# Editing an antibody against a helical bacterial protein

How can an antibody cover greasy side chains and still satisfy the polar and charged groups between them? That is the problem on this mostly helical face of a cytoplasmic protein from Gammaproteobacteria. Every structure here, and every gain or loss in binding, comes from computation rather than measurement.

Target: MNYDEITKITAERISDYMTEAVNTDSIAVAEMFHNAAWGVRTLWFELVTKIDIDIHKKNRYASYNLRRKNCG

Starting antibody Fv: VH: QVQLQESGPGLVKPSETLSLTCAVSGYSISGNNNWGWIRQPPGKGLEWIGSIYPGDITYYNPSLKSRVTISVDTSKNQFSLKLSSVTAADTAVYYCAGLAFTRYILPNWGQGTLVTVSS VL: QSVLTQPPSVSAAPGQKVTISCSGSSSNIGKRDVSWYQQLPGTAPKLLIYDNNKRPSGIPDRFSGSKSGTSATLGITGLQTGDEADYYCGTRGSKGSVVFGGGTKLEIK

The two are predicted to dock like this:
């Protein structure tokens, strides 16, 4: 699984969790999904940073962006 | 302790893009917190522009969303606002703020910066 | 045109009490918590009340909040000239949004 595939799956999961967080009226459930999204983002950051260190592909890292979701 | 400071051009020509940056100090922008932009036309009330959440997930005011982009630069500990195709109606004081997500409150505000849209 | 309705202004004398109302709907204030912000002349807004009735550290207890039905109220007792400001209510809007009231100017005569 390459950088682009990991980033795409991560962005989709984060978007799903944030959608749950903003659609519930429960503060506790919103906190759970918000923290889950943060955890996924944090894991992804560790994984892609380790891949970049191991194979040293700075240009790929510099152009990396999680996909933004506009859920307004 | 958390401090926010807006920066950017105070004068923007009609049809151009308004671009502002918020420098965050006393807290890492990659931390588990969220950020927003609010504006206030002279003599008028507060208007929420948009917010950014973990993984660069954004929510924008529907009246603006086709023209708004909010982004984070973790290397500079900054987040930014771009508002395209501005008119005189976009003249306002622009504030950046910290956002406490689950309560939908803004406990920390920048000092604000006036942006005038004029020829 | 604000989702949340506030009176444009209220006035009172020093030492007195004032209340500022914020009217919403069942889709916002009716099921969600209210916050209040104070904006002194020429300054940024400051969080004054959250979770309907809680004060951040440093906010004196002469500021109070309450919510009933689809309306919220900010109460200020022992009015001081330094309380002359604009006051905004705020709450959660639809899908990740924040909504504010139109603001109320407090005049101390």
């Amino acid at each position: 699984m390459n950088y682009d595939e990991i980033t795409k799956i991560t962005a989709e999961r984060i978007s799903d969790y944030m959608t749950e967080a903003v659609n519930t009226d429960s503060i506790a459930v919103a906190e759970m999904f918000h923290n889950a999204a943060w955890g996924v983002r944090t894991l992804w950051f560790e994984l892609v940073t380790k891949i970049d260190i191991d194979i040293h592909k700075k240009n790929r890292y510099a152009s990396y962006n999680l996909r933004r979701k506009n859920c307004g | 302790q958390v401090q926010l400071q807006e920066s950017g051009p105070g004068l923007v020509k009609p049809s151009e893009t308004l671009s502002l940056t918020c420098a965050v100090s006393g807290y890492s922008i990659s931390g588990n917190n969220n950020w927003g932009w609010i504006r206030q036309p002279p003599g008028k009330g507060l208007e929420w522009i948009g917010s950014i959440y973990p993984g660069d997930i954004t929510y924008y005011n529907p009246s603006l969303k086709s023209r708004v982009t909010i982004s984070v630069d973790t290397s500079k500990n900054q987040f930014s606002l771009k508002l395209s195709s501005v008119t005189a109606a976009d003249t306002a004081v622009y504030y950046c703020a910290g956002l406490a997500f689950t309560r939908y409150i803004l406990p920390n505000w920048g000092q604000g910066t006036l942006v005038t849209v004029s020829s | 045109q604000s989702v949340l309705t506030q009176p444009p202004s209220v006035s009172a004398a020093p030492g007195q009490k004032v209340t500022i109302s914020c009217s919403g709907s069942s889709s916002n204030i009716g099921k969600r918590d209210v916050s209040w912000y104070q904006q002194l002349p020429g300054t940024a807004p400051k969080l004054l009340i959250y979770d309907n009735n809680k004060r951040p550290s440093g906010i004196p207890d002469r500021f109070s909040g309450s919510k009933s039905g689809t309306s919220a109220t900010l109460g200020i007792t022992g009015l001081q000239t330094g309380d002359e400001a604009d006051y905004y209510c705020g709450t959660r809007g639809s899908k990740g949004s924040v909504v504010f009231g139109g603001g109320t100017k407090l005049e101390i005569k």

Antibody residues are marked HC (heavy chain) or LC (light chain) and numbered sequentially along each chain; unmarked residues are the target's. Each round edits the reference, the best design so far.

## HC P54L and LC D33S

With P to L at HC position 54 and D to S at LC position 33, does predicted binding exceed, match or fall short of the reference? It exceeds it, and both edits are kept.

In CDR-H2, proline only grazes I14, M18 and H34. In a shifted pose, leucine packs against M18, H34, A37 and W38, and its backbone hydrogen-bonds to R41. In CDR-L1, aspartate skims I27 and serine makes no lasting contact. Added nonpolar contact may explain the gain, but this round cannot separate the edits.

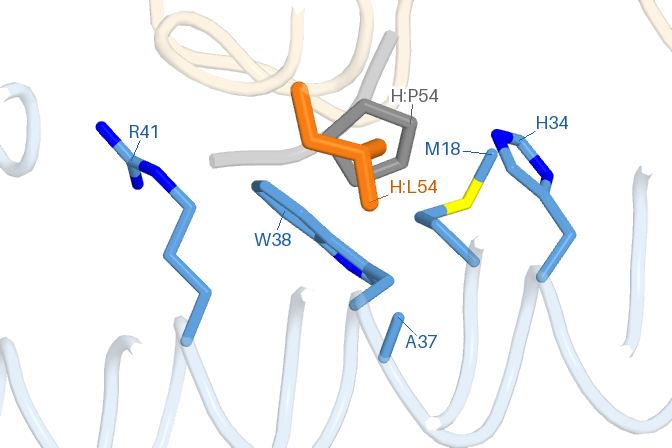
HC P54L with M18, H34, A37, W38 and R41, showing the old side chain in gray, the new in orange and target residues in blue. These views use one predicted model apiece and draw its polar contacts as dashes; the text goes by what most predictions agree on, which may be fewer bonds.

## HC Y59L and HC T102R

True or false: Y to L at HC position 59 with T to R at HC position 102 weakens predicted binding? True, and greatly.

HC Y59 rests on V22, and HC T102, in CDR-H3, on A30 and E31. The variant cannot be placed reliably, so the contacts do not reveal which edit is responsible.

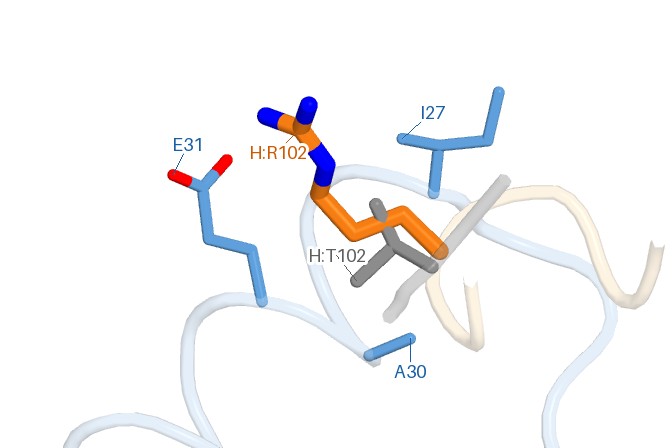
HC T102R with I27, A30 and E31.

## HC L54P

Suppose L returns to P at HC position 54. Is binding predicted to drop? Yes, it is.

Leucine's broad contact gives way to an uncertain pose. Since LC S33 stays, this reversal isolates a benefit of leucine, which probably reaches surface that proline's short, rigid ring cannot.

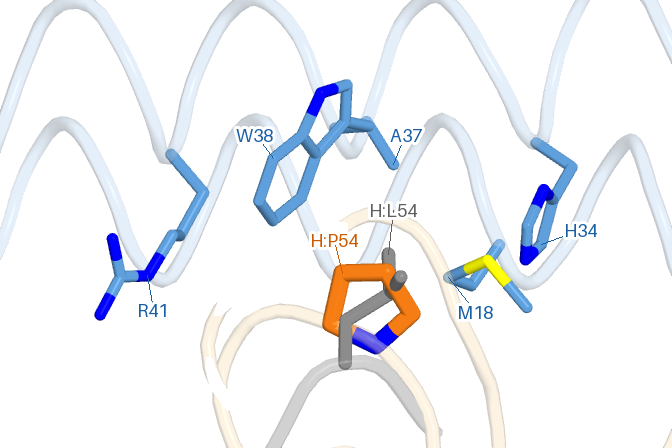
HC L54P with M18, H34, A37, W38 and R41.

## HC N34F

Is N to F at HC position 34 expected to improve, impair or maintain binding? It likely improves it, and becomes part of the reference.

This CDR-H1 asparagine hydrogen-bonds to the target's H34, whereas phenylalanine packs on both H34 and M18. The pose shifts: HC N32 and HC Y53 now hydrogen-bond to H34, and HC Y53 also packs against it. HC L54 leaves H34 and A37, and HC S30 loses a backbone bond to R41. The ring seems to add nonpolar cover while neighbors take over the polar role.

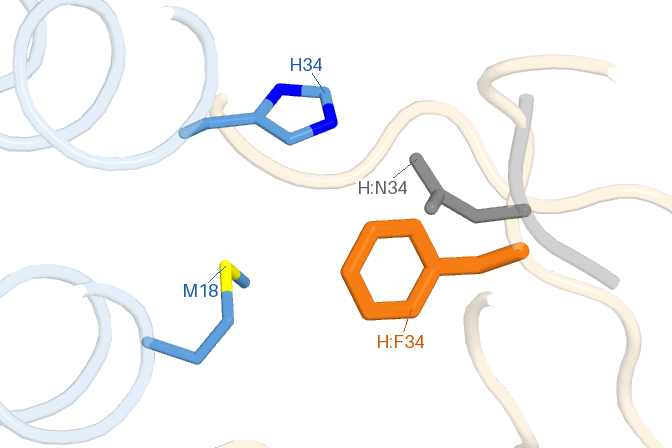
HC N34F with M18 and H34.

## HC G55D and HC F101L

Does G to D at HC position 55, with F to L at HC position 101, beat, match or trail the reference in predicted binding? It trails.

In CDR-H3, HC F101 spans M18, A21, V22 and H34; leucine merely brushes H34. Glycine lies just within reach of K69, and aspartate finds no stable partner. Both hydrogen bonds to H34 disappear. Losing the ring is a plausible cause, though either edit could contribute.

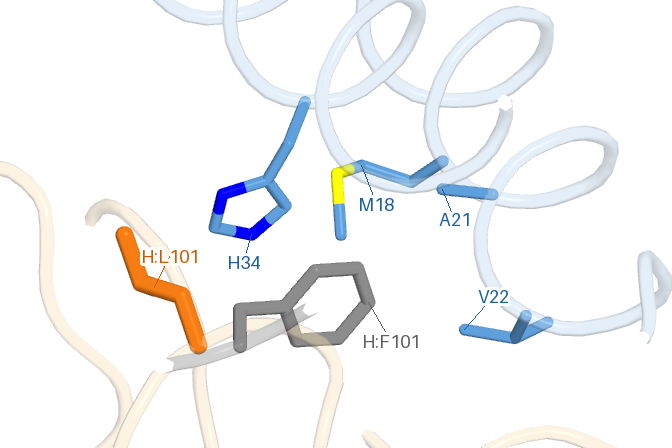
HC F101L with M18, A21, V22 and H34.

## HC G31L and HC F101S

True or false: G to L at HC position 31 with F to S at HC position 101 lowers predicted affinity? True, by a wide margin.

HC G31 scarcely meets W38, and the variant has no dependable pose. Small, polar serine seems ill suited to the patch HC F101 covers, but its effect is not isolated.

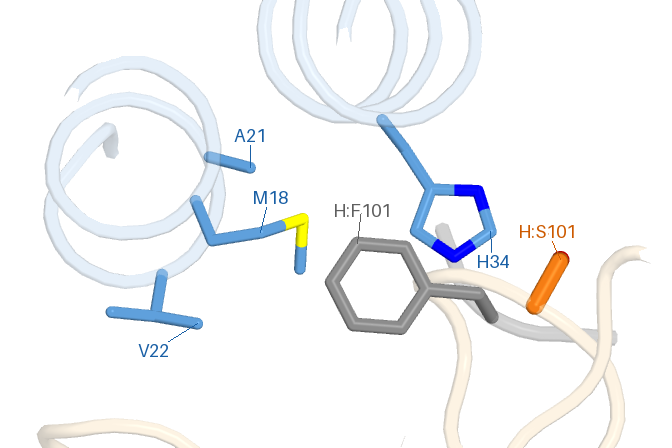
HC F101S with M18, A21, V22 and H34.

## HC N32E

Assume N becomes E at HC position 32. Is binding predicted to fall? Yes, steeply.

Glutamate still packs on W38 but hydrogen-bonds to it instead of H34, and HC T102 loses A30. A short, neutral amide may suit this spot better than a longer acid.

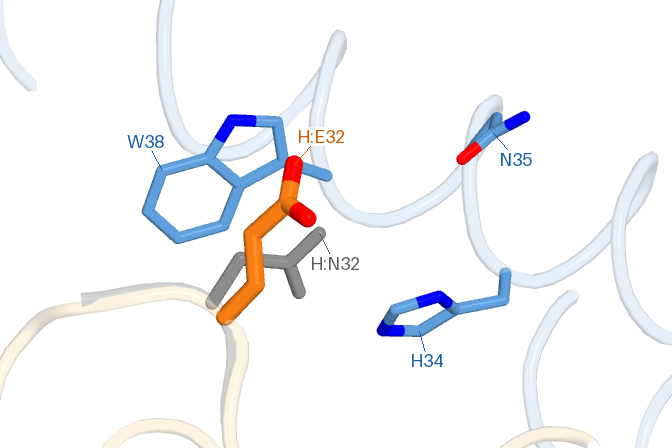
HC N32E with H34, N35 and W38.

## HC L99D

Should L to D at HC position 99 help, hurt or preserve modelled binding? It likely hurts badly.

Neither side chain holds a target contact, yet HC I57 loses I14 and HC F101 loses A21, while HC N32 gains packing on H34. The effect looks indirect: leucine may support the shape of CDR-H3.

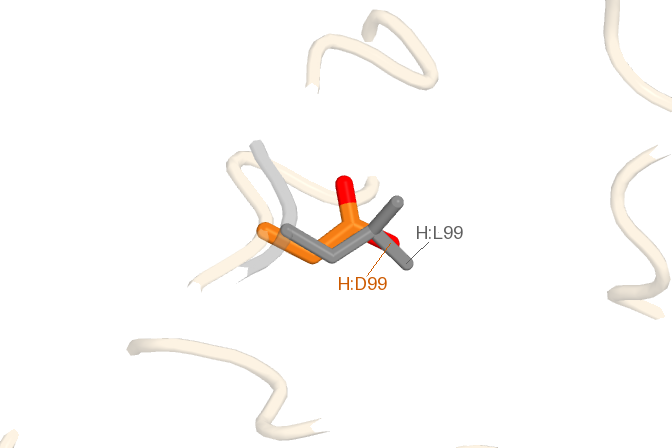
HC L99D, with no target residue near enough to draw.

## HC L54P and HC D56G

With L to P at HC position 54 and D to G at HC position 56, is predicted binding above, level with or below the reference? Far below.

HC L54 now lies against I14, W38 and R41, and HC D56 forms a salt bridge with R67. Replacing both leaves no trustworthy pose. Proline's earlier cost fits this result, but glycine's share is unknown.

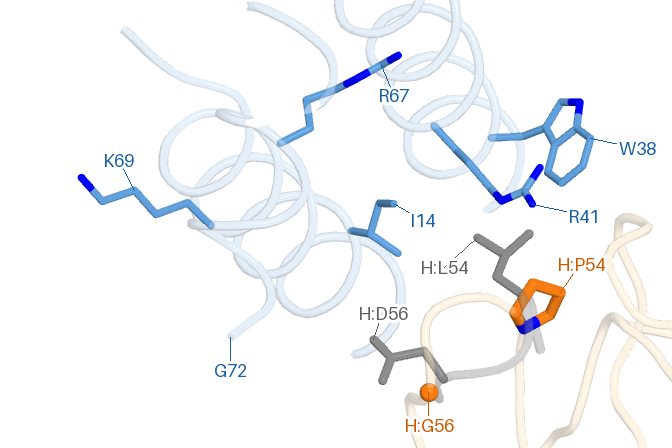
HC L54P and HC D56G with I14, W38, R41, R67, K69 and G72.

## HC D56K

True or false: after D to K at HC position 56, the antibody is predicted to bind less well? True.

Lysine packs on A11 but gives up the salt bridge to R67, and HC I57 slips off M18. A positive charge is probably unwelcome near that arginine.

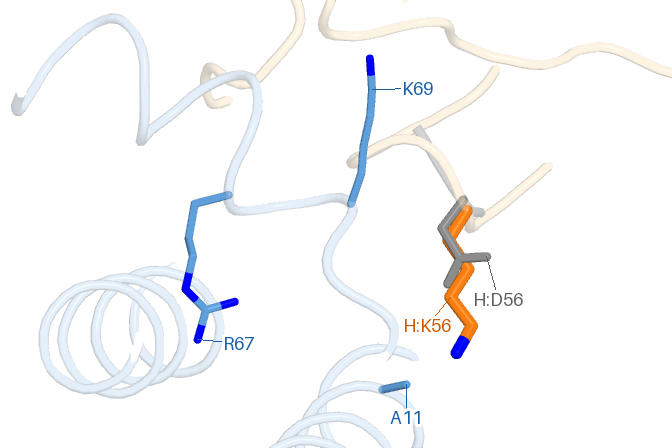
HC D56K with A11, R67 and K69.

## HC F101Y

If F becomes Y at HC position 101, is binding expected to drop? Yes, sharply.

Tyrosine keeps packing on H34, bonds to it through a backbone hydrogen bond and also bonds to N35, but abandons M18, A21 and V22. LC R92 gains a bond to the A21 backbone, while HC N32 and HC Y53 lose theirs to H34. The hydroxyl apparently draws the ring off its nonpolar seat.

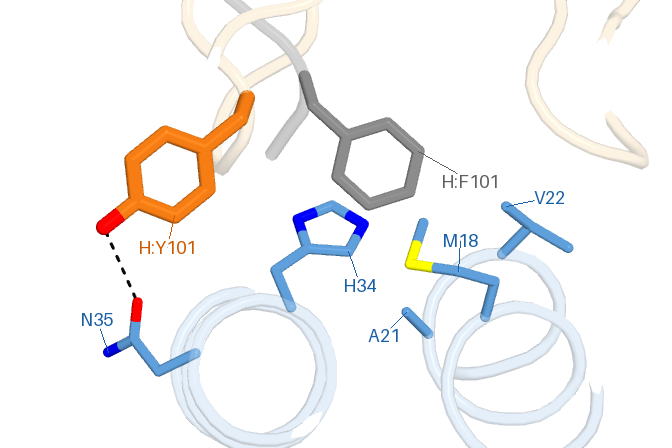
HC F101Y with M18, A21, V22, H34 and N35.

## HC Y53F

Would Y to F at HC position 53 raise, lower or maintain predicted affinity? It likely lowers it.

The ring still packs on M18 and H34, but the hydrogen bond to H34 goes, as does HC I57's contact with M18. Here the hydroxyl appears useful, presumably because it has a well-placed partner.

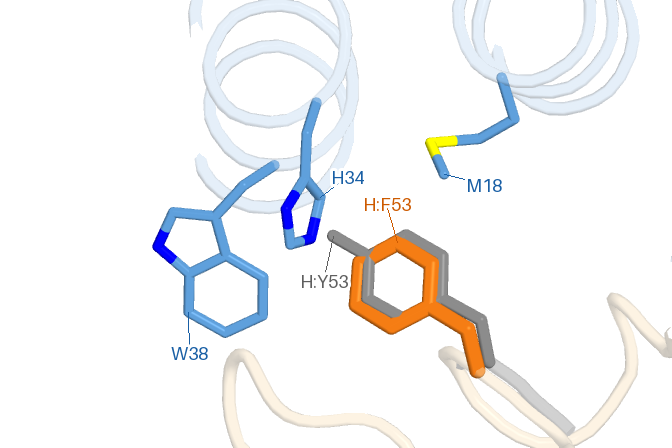
HC Y53F with M18, H34 and W38.

## HC N32M and HC L54P

Does N to M at HC position 32, with L to P at HC position 54, surpass, retain or fall short of the reference's predicted binding? It falls far short.

No reliable pose emerges. Methionine lacks the amide that bonds to H34, and proline replaces the leucine beside W38, so either could be costly.

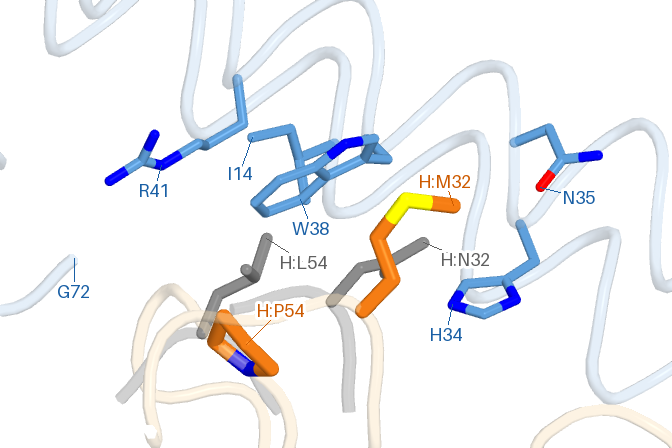
HC L54P and HC N32M laid onto the earlier design's pose, with I14, H34, N35, W38, R41 and G72.

## HC N32Y and HC T102H

True or false: N to Y at HC position 32 with T to H at HC position 102 weakens modelled binding? True, severely.

Tyrosine packs on H34 and W38, with a backbone hydrogen bond to H34 and another bond to N35. Histidine keeps threonine's contacts with A30 and E31 but loses H34. The pose moves and HC I57 leaves I14. The extra bulk may disturb the fit, though the contacts do not clearly explain so large a loss.

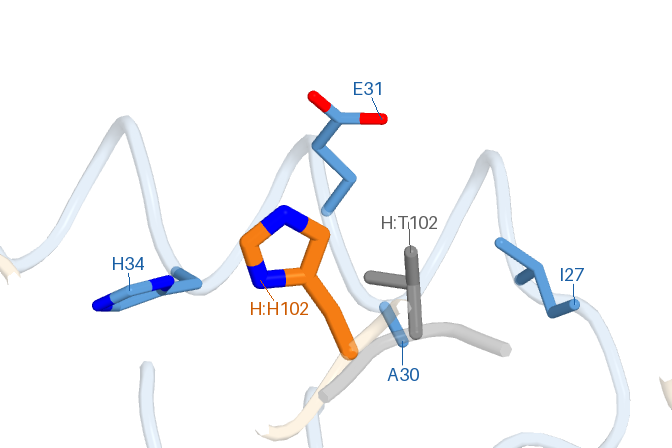
HC T102H with I27, A30, E31 and H34.

## HC L54Y

Suppose L becomes Y at HC position 54. Is binding predicted to decline? Yes, markedly.

The variant's pose is unresolved. Tyrosine may be too large for the space leucine occupies among I14, W38 and R41.

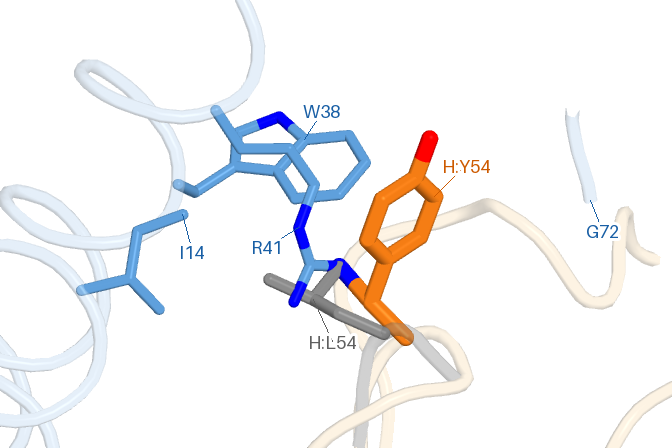
HC L54Y with I14, W38, R41 and G72.

## HC L54D

Is L to D at HC position 54 expected to strengthen, weaken or maintain binding? It likely weakens it greatly.

Aspartate forms salt bridges with R41 and R67, and LC R92 gains one with D25. However, leucine's packing is gone, HC F34 leaves H34, and HC Y53 loses its hydrogen bond. Taken with proline and tyrosine, this suggests a need for a medium-sized nonpolar side chain.

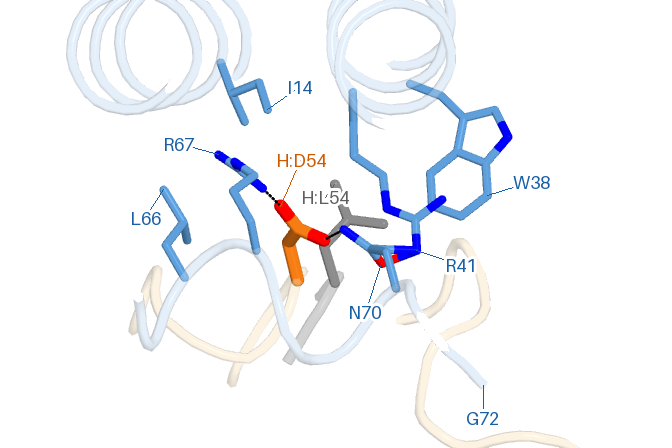
HC L54D with I14, W38, R41, L66, R67, N70 and G72.

## HC S30W and HC G31Y

With S to W at HC position 30 and G to Y at HC position 31, does predicted binding exceed, equal or trail the reference? It trails.

The original CDR-H1 residues make only glancing contact, whereas tryptophan packs on R41 and tyrosine on W38. These added contacts do not explain the loss.

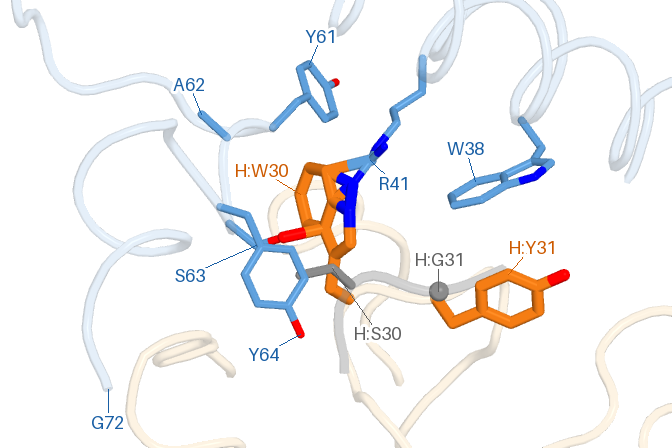
HC S30W and HC G31Y with W38, R41, Y61, A62, S63, Y64 and G72.

## LC S33I

True or false: S to I at LC position 33 reduces predicted binding? False; it improves, and the edit is kept.

Serine hardly reaches I27, but isoleucine packs against it, plausibly shielding nonpolar surface from water. HC I57 also trades M18 for S15.

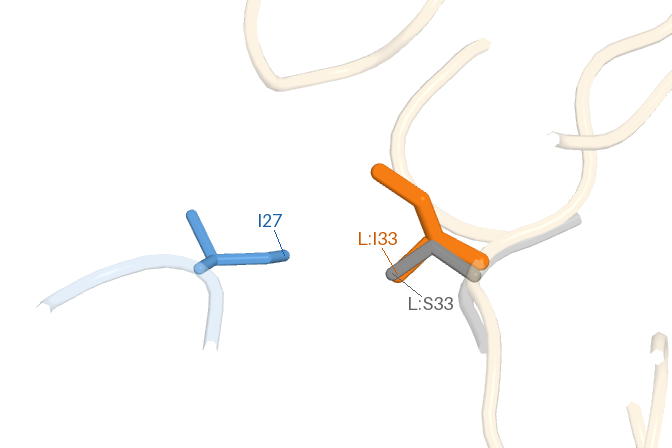
LC S33I with I27.

## What this target wants

The best design carries HC N34F, HC P54L and LC D33I. It is predicted to bind far better than the start, with moderate confidence in its modelled interface.

Final sequence: VH: QVQLQESGPGLVKPSETLSLTCAVSGYSISGNNFWGWIRQPPGKGLEWIGSIYLGDITYYNPSLKSRVTISVDTSKNQFSLKLSSVTAADTAVYYCAGLAFTRYILPNWGQGTLVTVSS VL: QSVLTQPPSVSAAPGQKVTISCSGSSSNIGKRIVSWYQQLPGTAPKLLIYDNNKRPSGIPDRFSGSKSGTSATLGITGLQTGDEADYYCGTRGSKGSVVFGGGTKLEIK

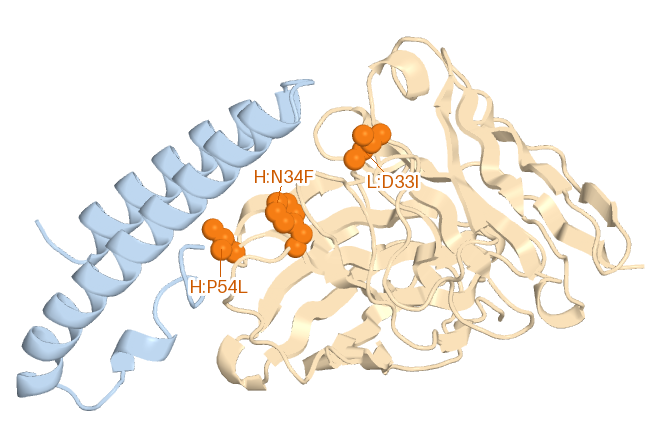
The whole final complex, with the target pale blue, the antibody pale orange and side chains that differ from the start as orange spheres.

The predictions favor a nonpolar center: phenylalanines at HC 34 and HC 101 over M18 and H34, the latter also covering A21 and V22. Leucine suits HC 54 beside I14 and W38, and isoleucine suits LC 33 against I27. H34 is best served by hydrogen bonds from asparagine at HC 32 and tyrosine at HC 53. Aspartate is preferred to lysine at HC 56, and leucine to aspartate at HC 99.

Other contacts are never tested individually: HC I57 on I14 and S15, HC Y59 on V22, HC T102 on A30 and E31, and LC R92 on the backbone of V22 and T24. The same goes for the salt bridges from LC K31 and LC R32 to D25, and from HC R103 to E31.

The predictions argue against proline, tyrosine or aspartate at HC 54, glutamate at HC 32, tyrosine at HC 101, and paired large rings at HC 30 and HC 31. They do not favor new hydrogen bonds or salt bridges that come at the expense of the central packing.